Mutating an antibody Fv against a Listeria booriae RidA family protein

The target was a RidA family protein from Listeria booriae, possibly a single domain of it. Its site was a mostly helical surface, with charged and hydrophobic side chains side by side and a few loop residues. All structures and binding effects here were computed, and would need confirming by experiment.

Target sequence: MKKSRNPKNIHPPLANYVHQIEINNPMKVLILSGQIGMNQEQVIPNDSVEQWEIALANIKANIEAANLEVADITKMTFYVVEPIESSIRGSILDNFFAGHKPCMTYLQIKALANPALKVEIDVEIYK

Starting Fv: VH: EVQLVESGGGLVQPGGSLRLSCAASGFIFSYFGMSWVRQAPGKGPEWVANISRSGSSIHYVDSVKGRFTISRDNAKNSLYLQMNSLRAEDTAVYYCARQIFFRYFLDYWGQGTLVTVSS VL: DIQMTQSPSSLSASVGDRVTVTCRASEFIHKDLNWYQQKPGKAPKVLIYAAKFLQSGVPSRFSGSGSGTDFTLTISSLQPEDFATYYCQQDRSYPLTFGQGTKLEIK

Co-folded model of the target and the binder:
């Protein structure tokens, strides 16, 4: 079973994430390769927000192919070349997670392997 | 506070054209994808088309492909539907609707504009 | 295209009743199912998204359940203002499609 905690003797979470998720005897582990804002036609839109939406849709498709759901996500790591506005990011993630709070790491980085990419997202699931 | 106001409906003969407009206010229009949805009298809604926030992604229901063109002008906070080669089956109330990020439910709808196609 | 079939097509119920409306998808849509309420002369209003989550401002008497192909909207204690037509809508794939609707009459 998974147990989320925010220890009270450290700073509170600064966004909609939890400090930790304890996992005892996971029955299933799913690790994704980094997901990018490329659609099935191999198009990468210039708009950063559209790349985020595609990357998250690709994550959902991967998770569902393993008979899991977004609420099973344990850890998510964001590698961001071109940040999007924080209120837009908050809205996108709130709709994607629909109340679920995984562990998160968010990094602004210099570049991704393809210079057209503005975001890449890693996902780990322990269920 | 979110308002979507459609205009441009009316009576038109089969084969004719109309251009619908939707004026948006109360939110940052350029942040959202938009849809057109129509509803024939006594029927359920039918999704017609959508357009992404930048206009780079557009989808249509098969029955309107090649006849209808969705577009947007983010500087004017406006969504458009150009309807050509109209048919009797296109008769409906046309709504513009705001599309939520990632999930494609339609969280705010206008009051609609009636399009009637008859001889 | 994914076809959405609602049942019943209409129903009558009394204030305070628990009512259920069902929606069936022609193929597996996981939880990509939304519910709308439409009152006469008005545009539809979203109630439920992702099968079970209430949209902001929707009363807690509304709930949704299901996954895969079979979905249910439940009103736990019917109120007079709940007289309306209810539509399900899938957002799994284009074209986005709605059910034919369920008309709820308060008796």
């Amino acid at each position: 079973m998974k147990k989320s905690r925010n220890p009270k003797n450290i700073h509170p979470p600064l966004a909609n994430y939890v400090h930790q998720i304890e996992i005892n005897n996971p029955m299933k582990v799913l690790i994704l390769s980094g997901q990018i804002g490329m659609n099935q036609e191999q198009v990468i839109p210039n708009d950063s927000v559209e790349q985020w939406e595609i990357a998250l849709a690709n994550i959902k498709a991967n998770i569902e192919a393993a008979n899991l759901e977004v609420a099973d996500i344990t850890k998510m790591t964001f590698y961001v070349v071109e940040p999007i506005e924080s209120s837009i990011r908050g809205s996108i993630l709130d709709n994607f997670f629909a109340g679920h709070k995984p562990c998160m790491t968010y990094l602004q980085i210099k570049a991704l392997a393809n210079p057209a990419l503005k975001v890449e997202i890693d996902v780990e699931i322990y269920k | 506070e979110v308002q979507l106001v459609e205009s441009g409906g009316g009576l038109v003969q089969p084969g004719g054209s109309l251009r619908l407009s939707c004026a948006a206010s109360g939110f940052i229009f350029s942040y959202f994808g938009m849809s057109w949805v129509r509803q024939a009298p006594g029927k359920g809604p039918e999704w017609v088309a959508n357009i992404s926030r930048s206009g780079s992604s557009i989808h249509y229901v098969d029955s309107v492909k090649g006849r209808f063109t969705i577009s947007r002008d983010n500087a004017k906070n406006s969504l458009y539907l150009q309807m050509n080669s109209l048919r009797a089956e296109d008769t409906a109330v046309y709504y513009c609707a705001r599309q939520i990020f990632f999930r494609y439910f339609l969280d705010y709808w206008g009051q609609g504009t009636l399009v009637t196609v008859s001889s | 295209d994914i076809q959405m079939t609602q049942s019943p097509s209409s129903l009558s119920a009394s204030v305070g009743d628990r009512v259920t409306v069902t929606c069936r998808a022609s193929e597996f849509i996981h939880k990509d199912l939304n519910w709308y309420q439409q009152k006469p002369g008005k545009a539809p209003k979203v109630l439920i998204y992702a099968a079970k989550f209430l949209q902001s401002g929707v009363p807690s008497r509304f709930s949704g359940s299901g996954s895969g192909t079979d979905f249910t909207l439940t009103i736990s204690s019917l109120q007079p203002e709940d007289f309306a037509t209810y539509y399900c809508q899938q957002d799994r794939s284009y074209p986005l499609t709605f059910g034919q609707g369920t008309k709820l009459e308060i008796k």

Numbering runs sequentially along each chain, not by an antibody scheme. Binder residues are marked VH or VL. Each mutant was made from, and compared with, the parent sequence, meaning the best design up to that point.

Mutant 1 was VH S54→T/F101→K. In CDR-H2, VH S54 hydrogen-bonded to target E50 through backbone and side chain; in CDR-H3, VH F101 lay against target I88, S91 and I92. The pair was predicted to reduce affinity greatly. No reliable complex emerged. Lysine plausibly suited the largely hydrophobic patch poorly, though the threonine may have contributed.

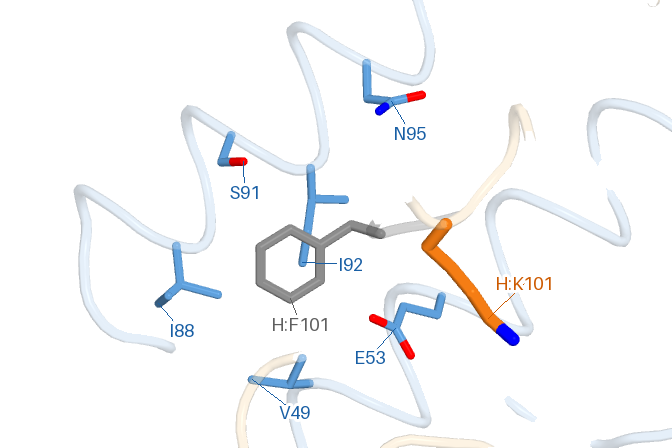
VH F101→K near target I88, S91 and I92, with the old side chain gray, the new one orange and target residues blue. Throughout, dashed lines are the polar contacts of just the one model drawn; the description keeps to bonds found in a majority of the models.

Mutant 2 was VH S52→N, at a CDR-H2 serine that also hydrogen-bonded to target E50. The model expected binding to fall steeply. The binder could not be placed with confidence, and since asparagine can also donate a hydrogen bond, the cause was unclear.

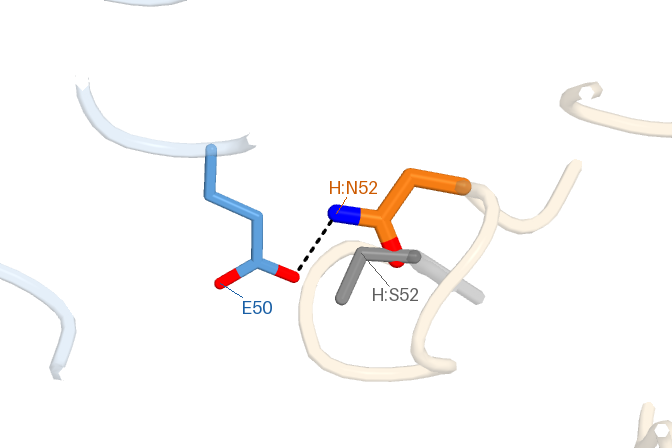
VH S52→N beside target E50.

Mutant 3 was VH F101→R/F102→A. VH F101 covered the patch around target I88, while VH F102 touched target L56, A57, K60 and F96 and made a backbone hydrogen bond to target E53. Predicted affinity sank far below that of the parent sequence. The pose was uncertain; losing both rings probably removed too much hydrophobic contact.

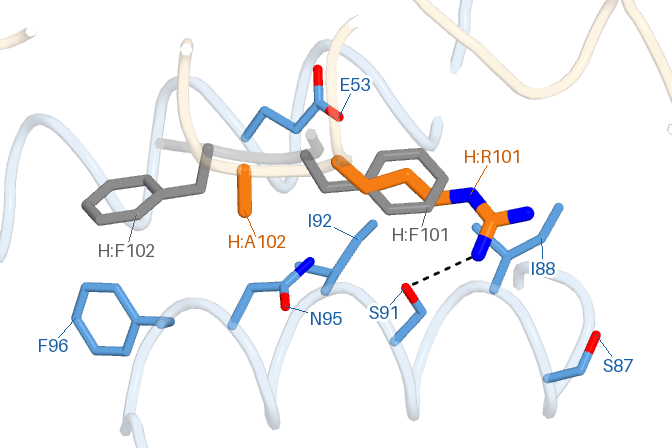
VH F101→R/F102→A among target E53, I88, I92 and F96.

Mutant 4 was VH S52→R with VL K31→R. The serine bonded to target E50, and the CDR-L1 lysine formed a salt bridge with target E69. This binder was predicted to underperform the parent sequence. Arginine could in principle pair with either glutamate, but without a dependable pose neither mutation could be blamed.

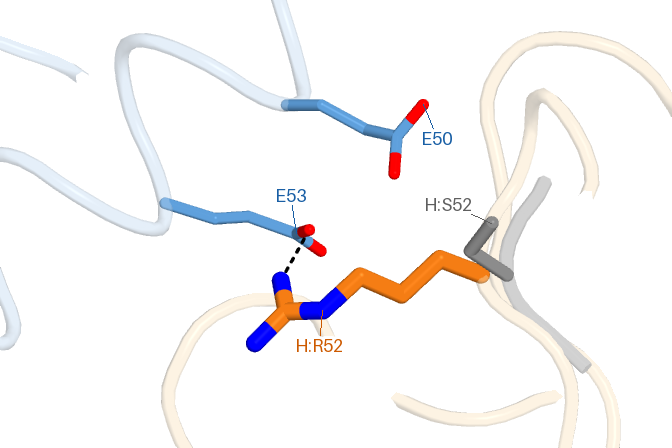
VH S52→R near target E50 and E53.

Mutant 5 was VH F102→V alone, replacing the ring that touched target L56, A57, K60 and F96. Against the target, this form performed far worse than the parent sequence in the prediction. No convincing pose was found, leaving it unexplained why valine fared poorly in this background.

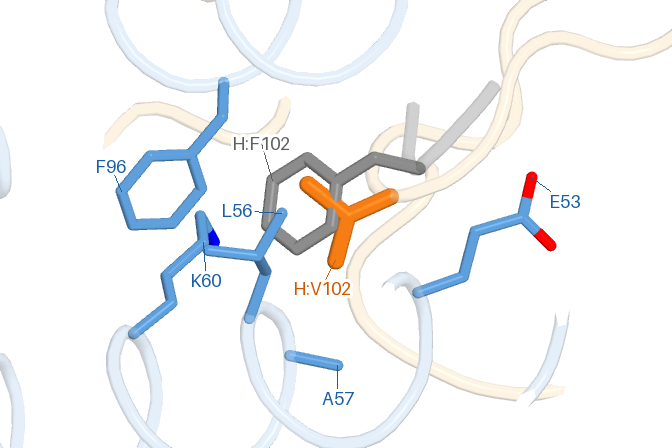
VH F102→V facing target L56, A57, K60 and F96.

Mutant 6 was VH R53→K/R103→S. In CDR-H2, VH R53 formed a salt bridge with target D47 and rested on target V49 and E50. In CDR-H3, VH R103 hydrogen-bonded to the backbone of target N95 and F96, close to the like charge of target K60. The change was computed to be strongly affinity-reducing. The complex was poorly defined; losing either arginine's reach and multiple hydrogen-bond donors could have mattered.

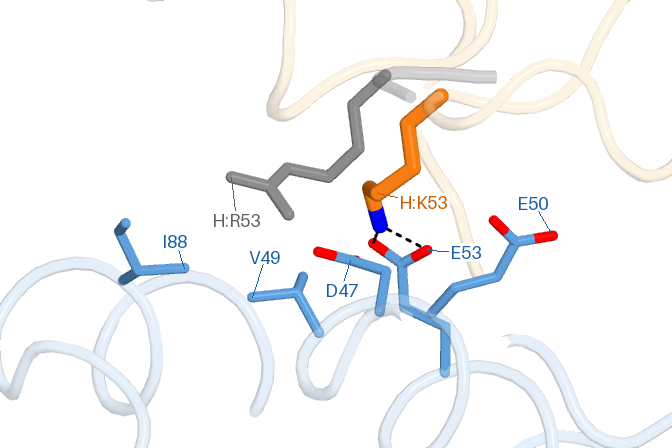
VH R53→K near target D47, V49 and E50.

Mutant 7 was VH R53→Y/R103→K, altering the same partners of target D47 and the target backbone. Binding was expected to drop sharply. Again no trustworthy pose resulted. Tyrosine could not form the salt bridge, and lysine may have been a poor substitute at the backbone, but their effects were not separated.

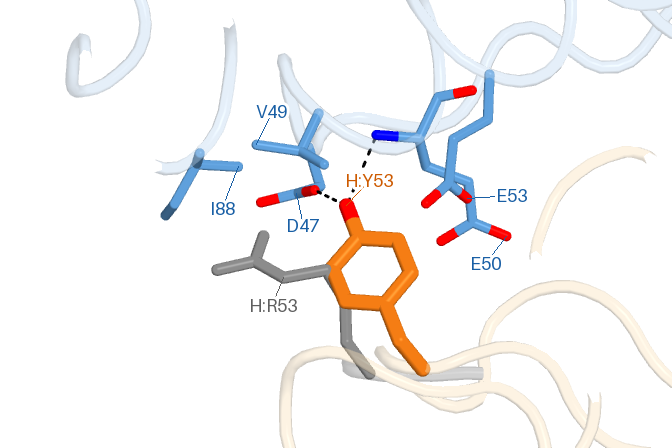
VH R53→Y near target D47, V49 and E50.

Mutant 8 was VH I100→M, at a CDR-H3 residue resting on target N95. Its predicted affinity rose above that of the parent sequence. Methionine only grazed target E53, S91 and N95. However, VH F101 gained a backbone hydrogen bond to target N95, VH Y31 reached target E85 and VH S52 packed against target E50, while VH R103 lost its bond to target F96. The flexible, unbranched side chain may have let its neighbors settle better. This mutant became the parent sequence.

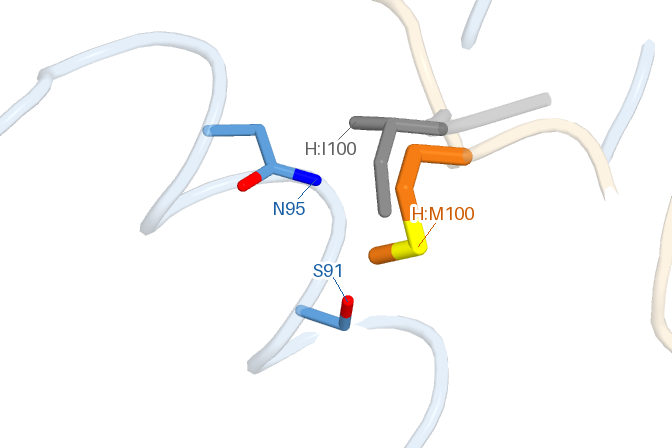
VH I100→M beside target S91 and N95.

Mutant 9 was VH R53→Y/S56→P. The arginine paired with target D47, and the CDR-H2 serine hydrogen-bonded to target E50. The binder was predicted to fall far short of the parent sequence. Its placement was unreliable. Neither new side chain could reproduce the old polar interaction, and proline may also have distorted the loop.

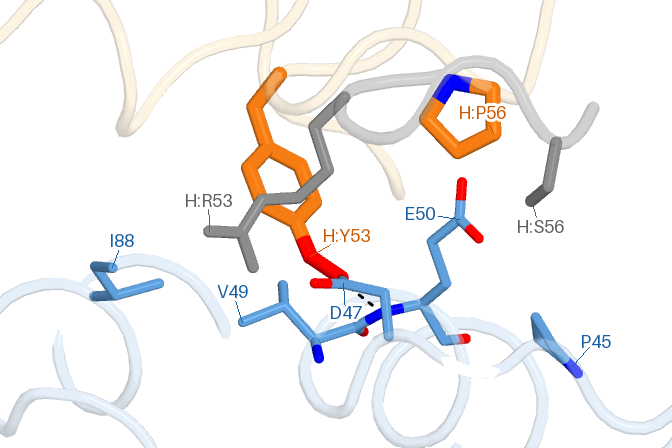
VH R53→Y/S56→P near target D47, V49 and E50.

Mutant 10 was VH F102→V/R103→L, changing the ring against target L56 and F96 and the arginine bonded to the backbone of target N95. This form was modelled as performing much worse than the parent sequence. No clear pose emerged. Leucine's side chain cannot hydrogen-bond, which offered one possible reason.

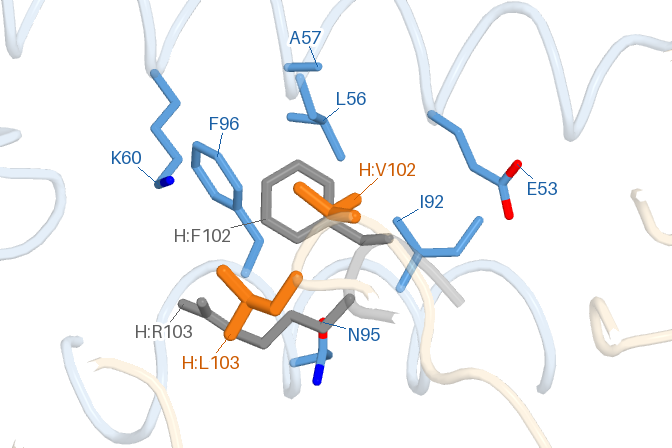
VH F102→V/R103→L near target L56, K60, N95 and F96.

Mutant 11 was VH Y31→H/F102→V. In CDR-H1, VH Y31 touched target E85 and I88; VH F102 spanned target L56, A57, K60 and F96. The pair was predicted to be roughly affinity-neutral. Histidine hydrogen-bonded to target E85 and still touched I88. Valine kept the backbone bond to target E53 and contacted target I92 and F96, while VH R103 regained its bond to target F96. Unlike in mutant 5, valine was tolerated, perhaps owing to VH M100 or H31. The parent sequence stayed unchanged.

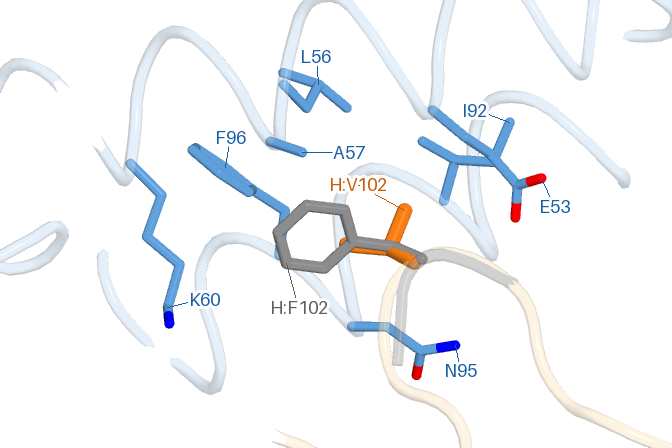
VH F102→V near target E53, I92 and F96.

Mutant 12 was VH F102→V with VL F53→A. The first ring lay over target L56 and its neighbors, and the second, in CDR-L2, on target A98. The model expected binding to rise. Valine made the same contacts as in mutant 11, and alanine still touched target A98. VL Y49 also reached target A98, and VH F105 met target N95. VH R103 regained its bond to target F96 and no longer sat near target K60, although VH S52 lost its packing on target E50. Trimming two rings may have allowed a closer fit. Both mutations were carried forward.

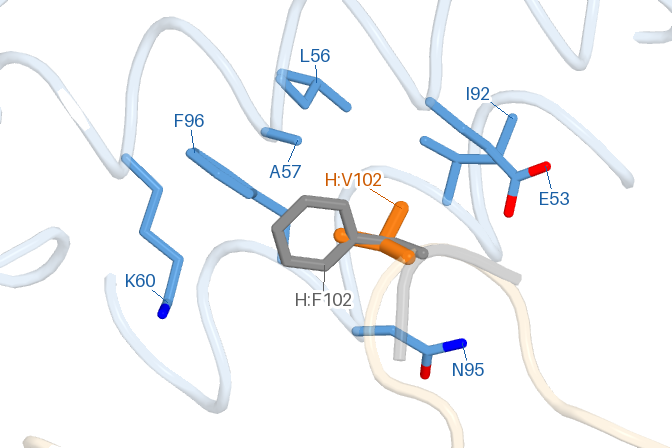
VH F102→V with target E53, L56, I92 and F96.

Mutant 13 was VH F105→D, at a CDR-H3 ring touching target N95. Predicted affinity stayed about level with the parent sequence. Aspartate hydrogen-bonded to target N95, as did the backbone of VH R103, but VH S54 and F101 lost backbone bonds to target E50 and N95, respectively. Gains and losses apparently cancelled, and the mutation was not kept.

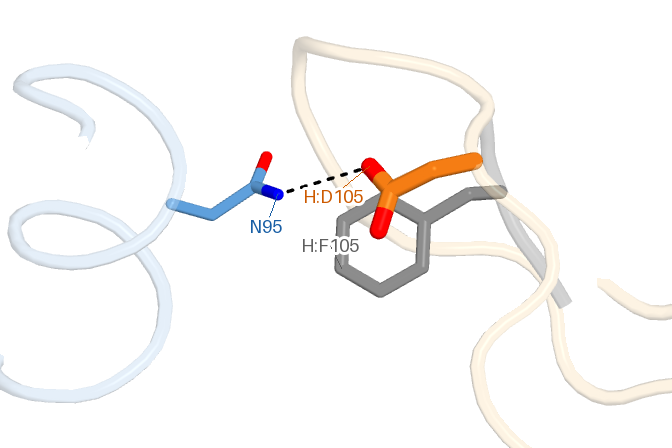
VH F105→D beside target N95.

Mutant 14 was VH F101→Y with VL Y49→W. The phenylalanine covered target V49, I88, S91 and I92, and the framework tyrosine touched target A98. The binder was predicted to roughly match the parent sequence. VH Y101 kept the old contacts and added target E53; VL W49 added target N95, while VL A53 lost target A98. Both positions seemed to accept a larger aromatic without net benefit, and neither mutation was retained.

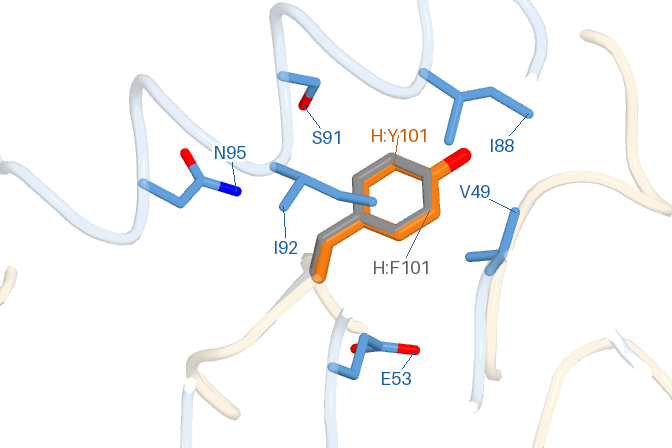
VH F101→Y against target V49, I88, S91 and I92.

Mutant 15 was VL K31→R/A53→V, at the residues meeting target E69 and A98, respectively. In the model, this form performed on a par with the parent sequence. Arginine kept the salt bridge and valine still touched target A98, though VL Y49 lost that contact and VH R103 again approached target K60. Preserving charge and nonpolar character was probably enough to hold the interface. The parent sequence was retained.

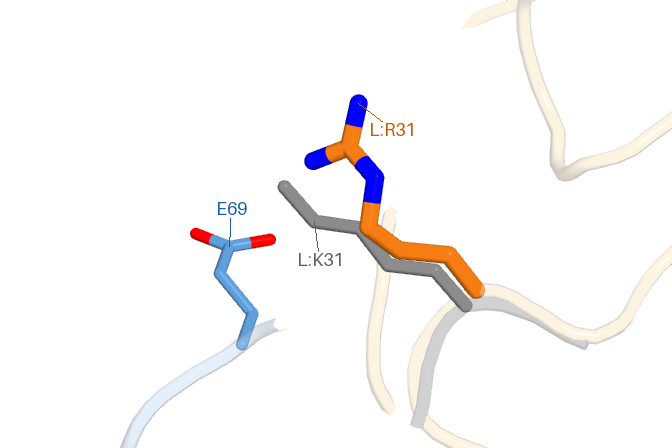
VL K31→R beside target E69.

Mutant 16 was VH R103→W with VL H30→Y. The arginine bonded to the backbone of target N95 and F96, and the CDR-L1 histidine rested on target E64. The change was predicted to reduce affinity. Tryptophan kept both bonds and packed against target K60, N95 and F96, and tyrosine still touched target E64. Yet VH F101 and V102 lost their backbone bonds to target N95 and E53, respectively. The bulky indole may have displaced CDR-H3, although it was not tested alone.

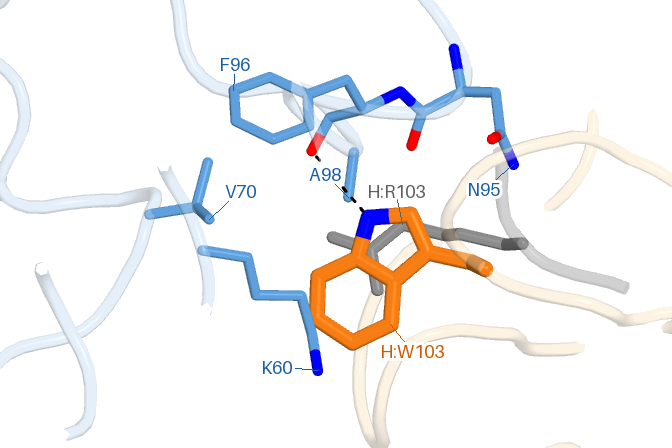
VH R103→W near target K60, N95 and F96.

Mutant 17 was VH Y31→A/S52→N. The tyrosine lay on target E85 and I88, and the serine hydrogen-bonded to target E50. Binding was expected to rise. Alanine only brushed target I88, asparagine kept the bond to target E50, and new packing joined VH V102 to target L56 and VL K31 to target E69. Given mutant 2, asparagine's effect seemed to depend on its surroundings, possibly on removing the tyrosine or on the earlier mutations. Both changes were kept.

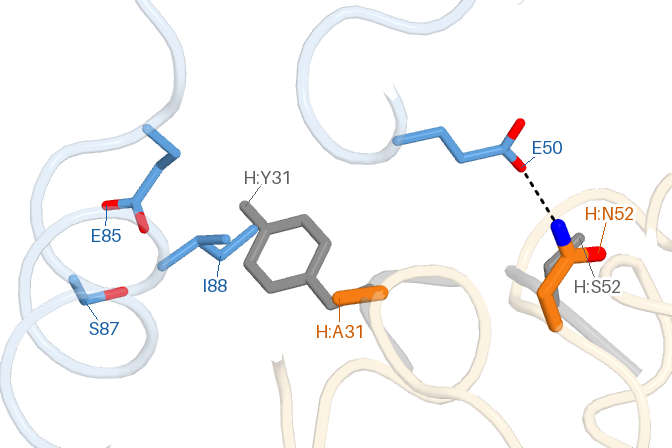
VH Y31→A/S52→N near target E50, E85 and I88.

The best design overall was mutant 17, carrying VH Y31→A/S52→N/I100→M/F102→V and VL F53→A. It was predicted to bind far better than the starting Fv, with a confidently modelled interface.

Final Fv: VH: EVQLVESGGGLVQPGGSLRLSCAASGFIFSAFGMSWVRQAPGKGPEWVANINRSGSSIHYVDSVKGRFTISRDNAKNSLYLQMNSLRAEDTAVYYCARQMFVRYFLDYWGQGTLVTVSS VL: DIQMTQSPSSLSASVGDRVTVTCRASEFIHKDLNWYQQKPGKAPKVLIYAAKALQSGVPSRFSGSGSGTDFTLTISSLQPEDFATYYCQQDRSYPLTFGQGTKLEIK

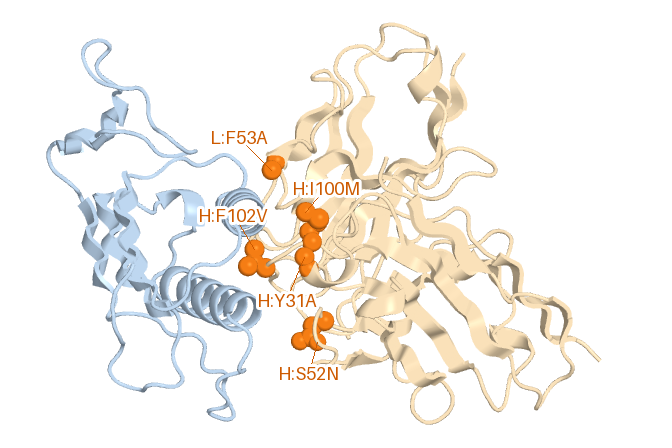
The final complex, with the target pale blue, the binder pale orange and side chains that differ from the start as orange spheres.

For this target, the predictions favored hydrogen-bond donors at VH 52, 54 and 56 around target E50, arginine at VH 53 for target D47, and arginine at VH 103 for the backbone of target N95 and F96. They favored an aromatic at VH 101 over target V49, I88 and I92, beside a flexible methionine at VH 100. Either lysine or arginine at VL 31 served target E69, while the salt bridges from VL D32 to target K60 and VL R92 to target E64 persisted untested.

The predictions disfavored a positive charge at VH 101, proline at VH 56 and replacement of either VH arginine, though all that evidence came from paired mutations. Smaller side chains at VH 31, VH 102 and VL 53 were favored in combination. VH V102 and N52 each fared badly when added alone to the starting Fv, so they are best kept with the mutations that accompanied them.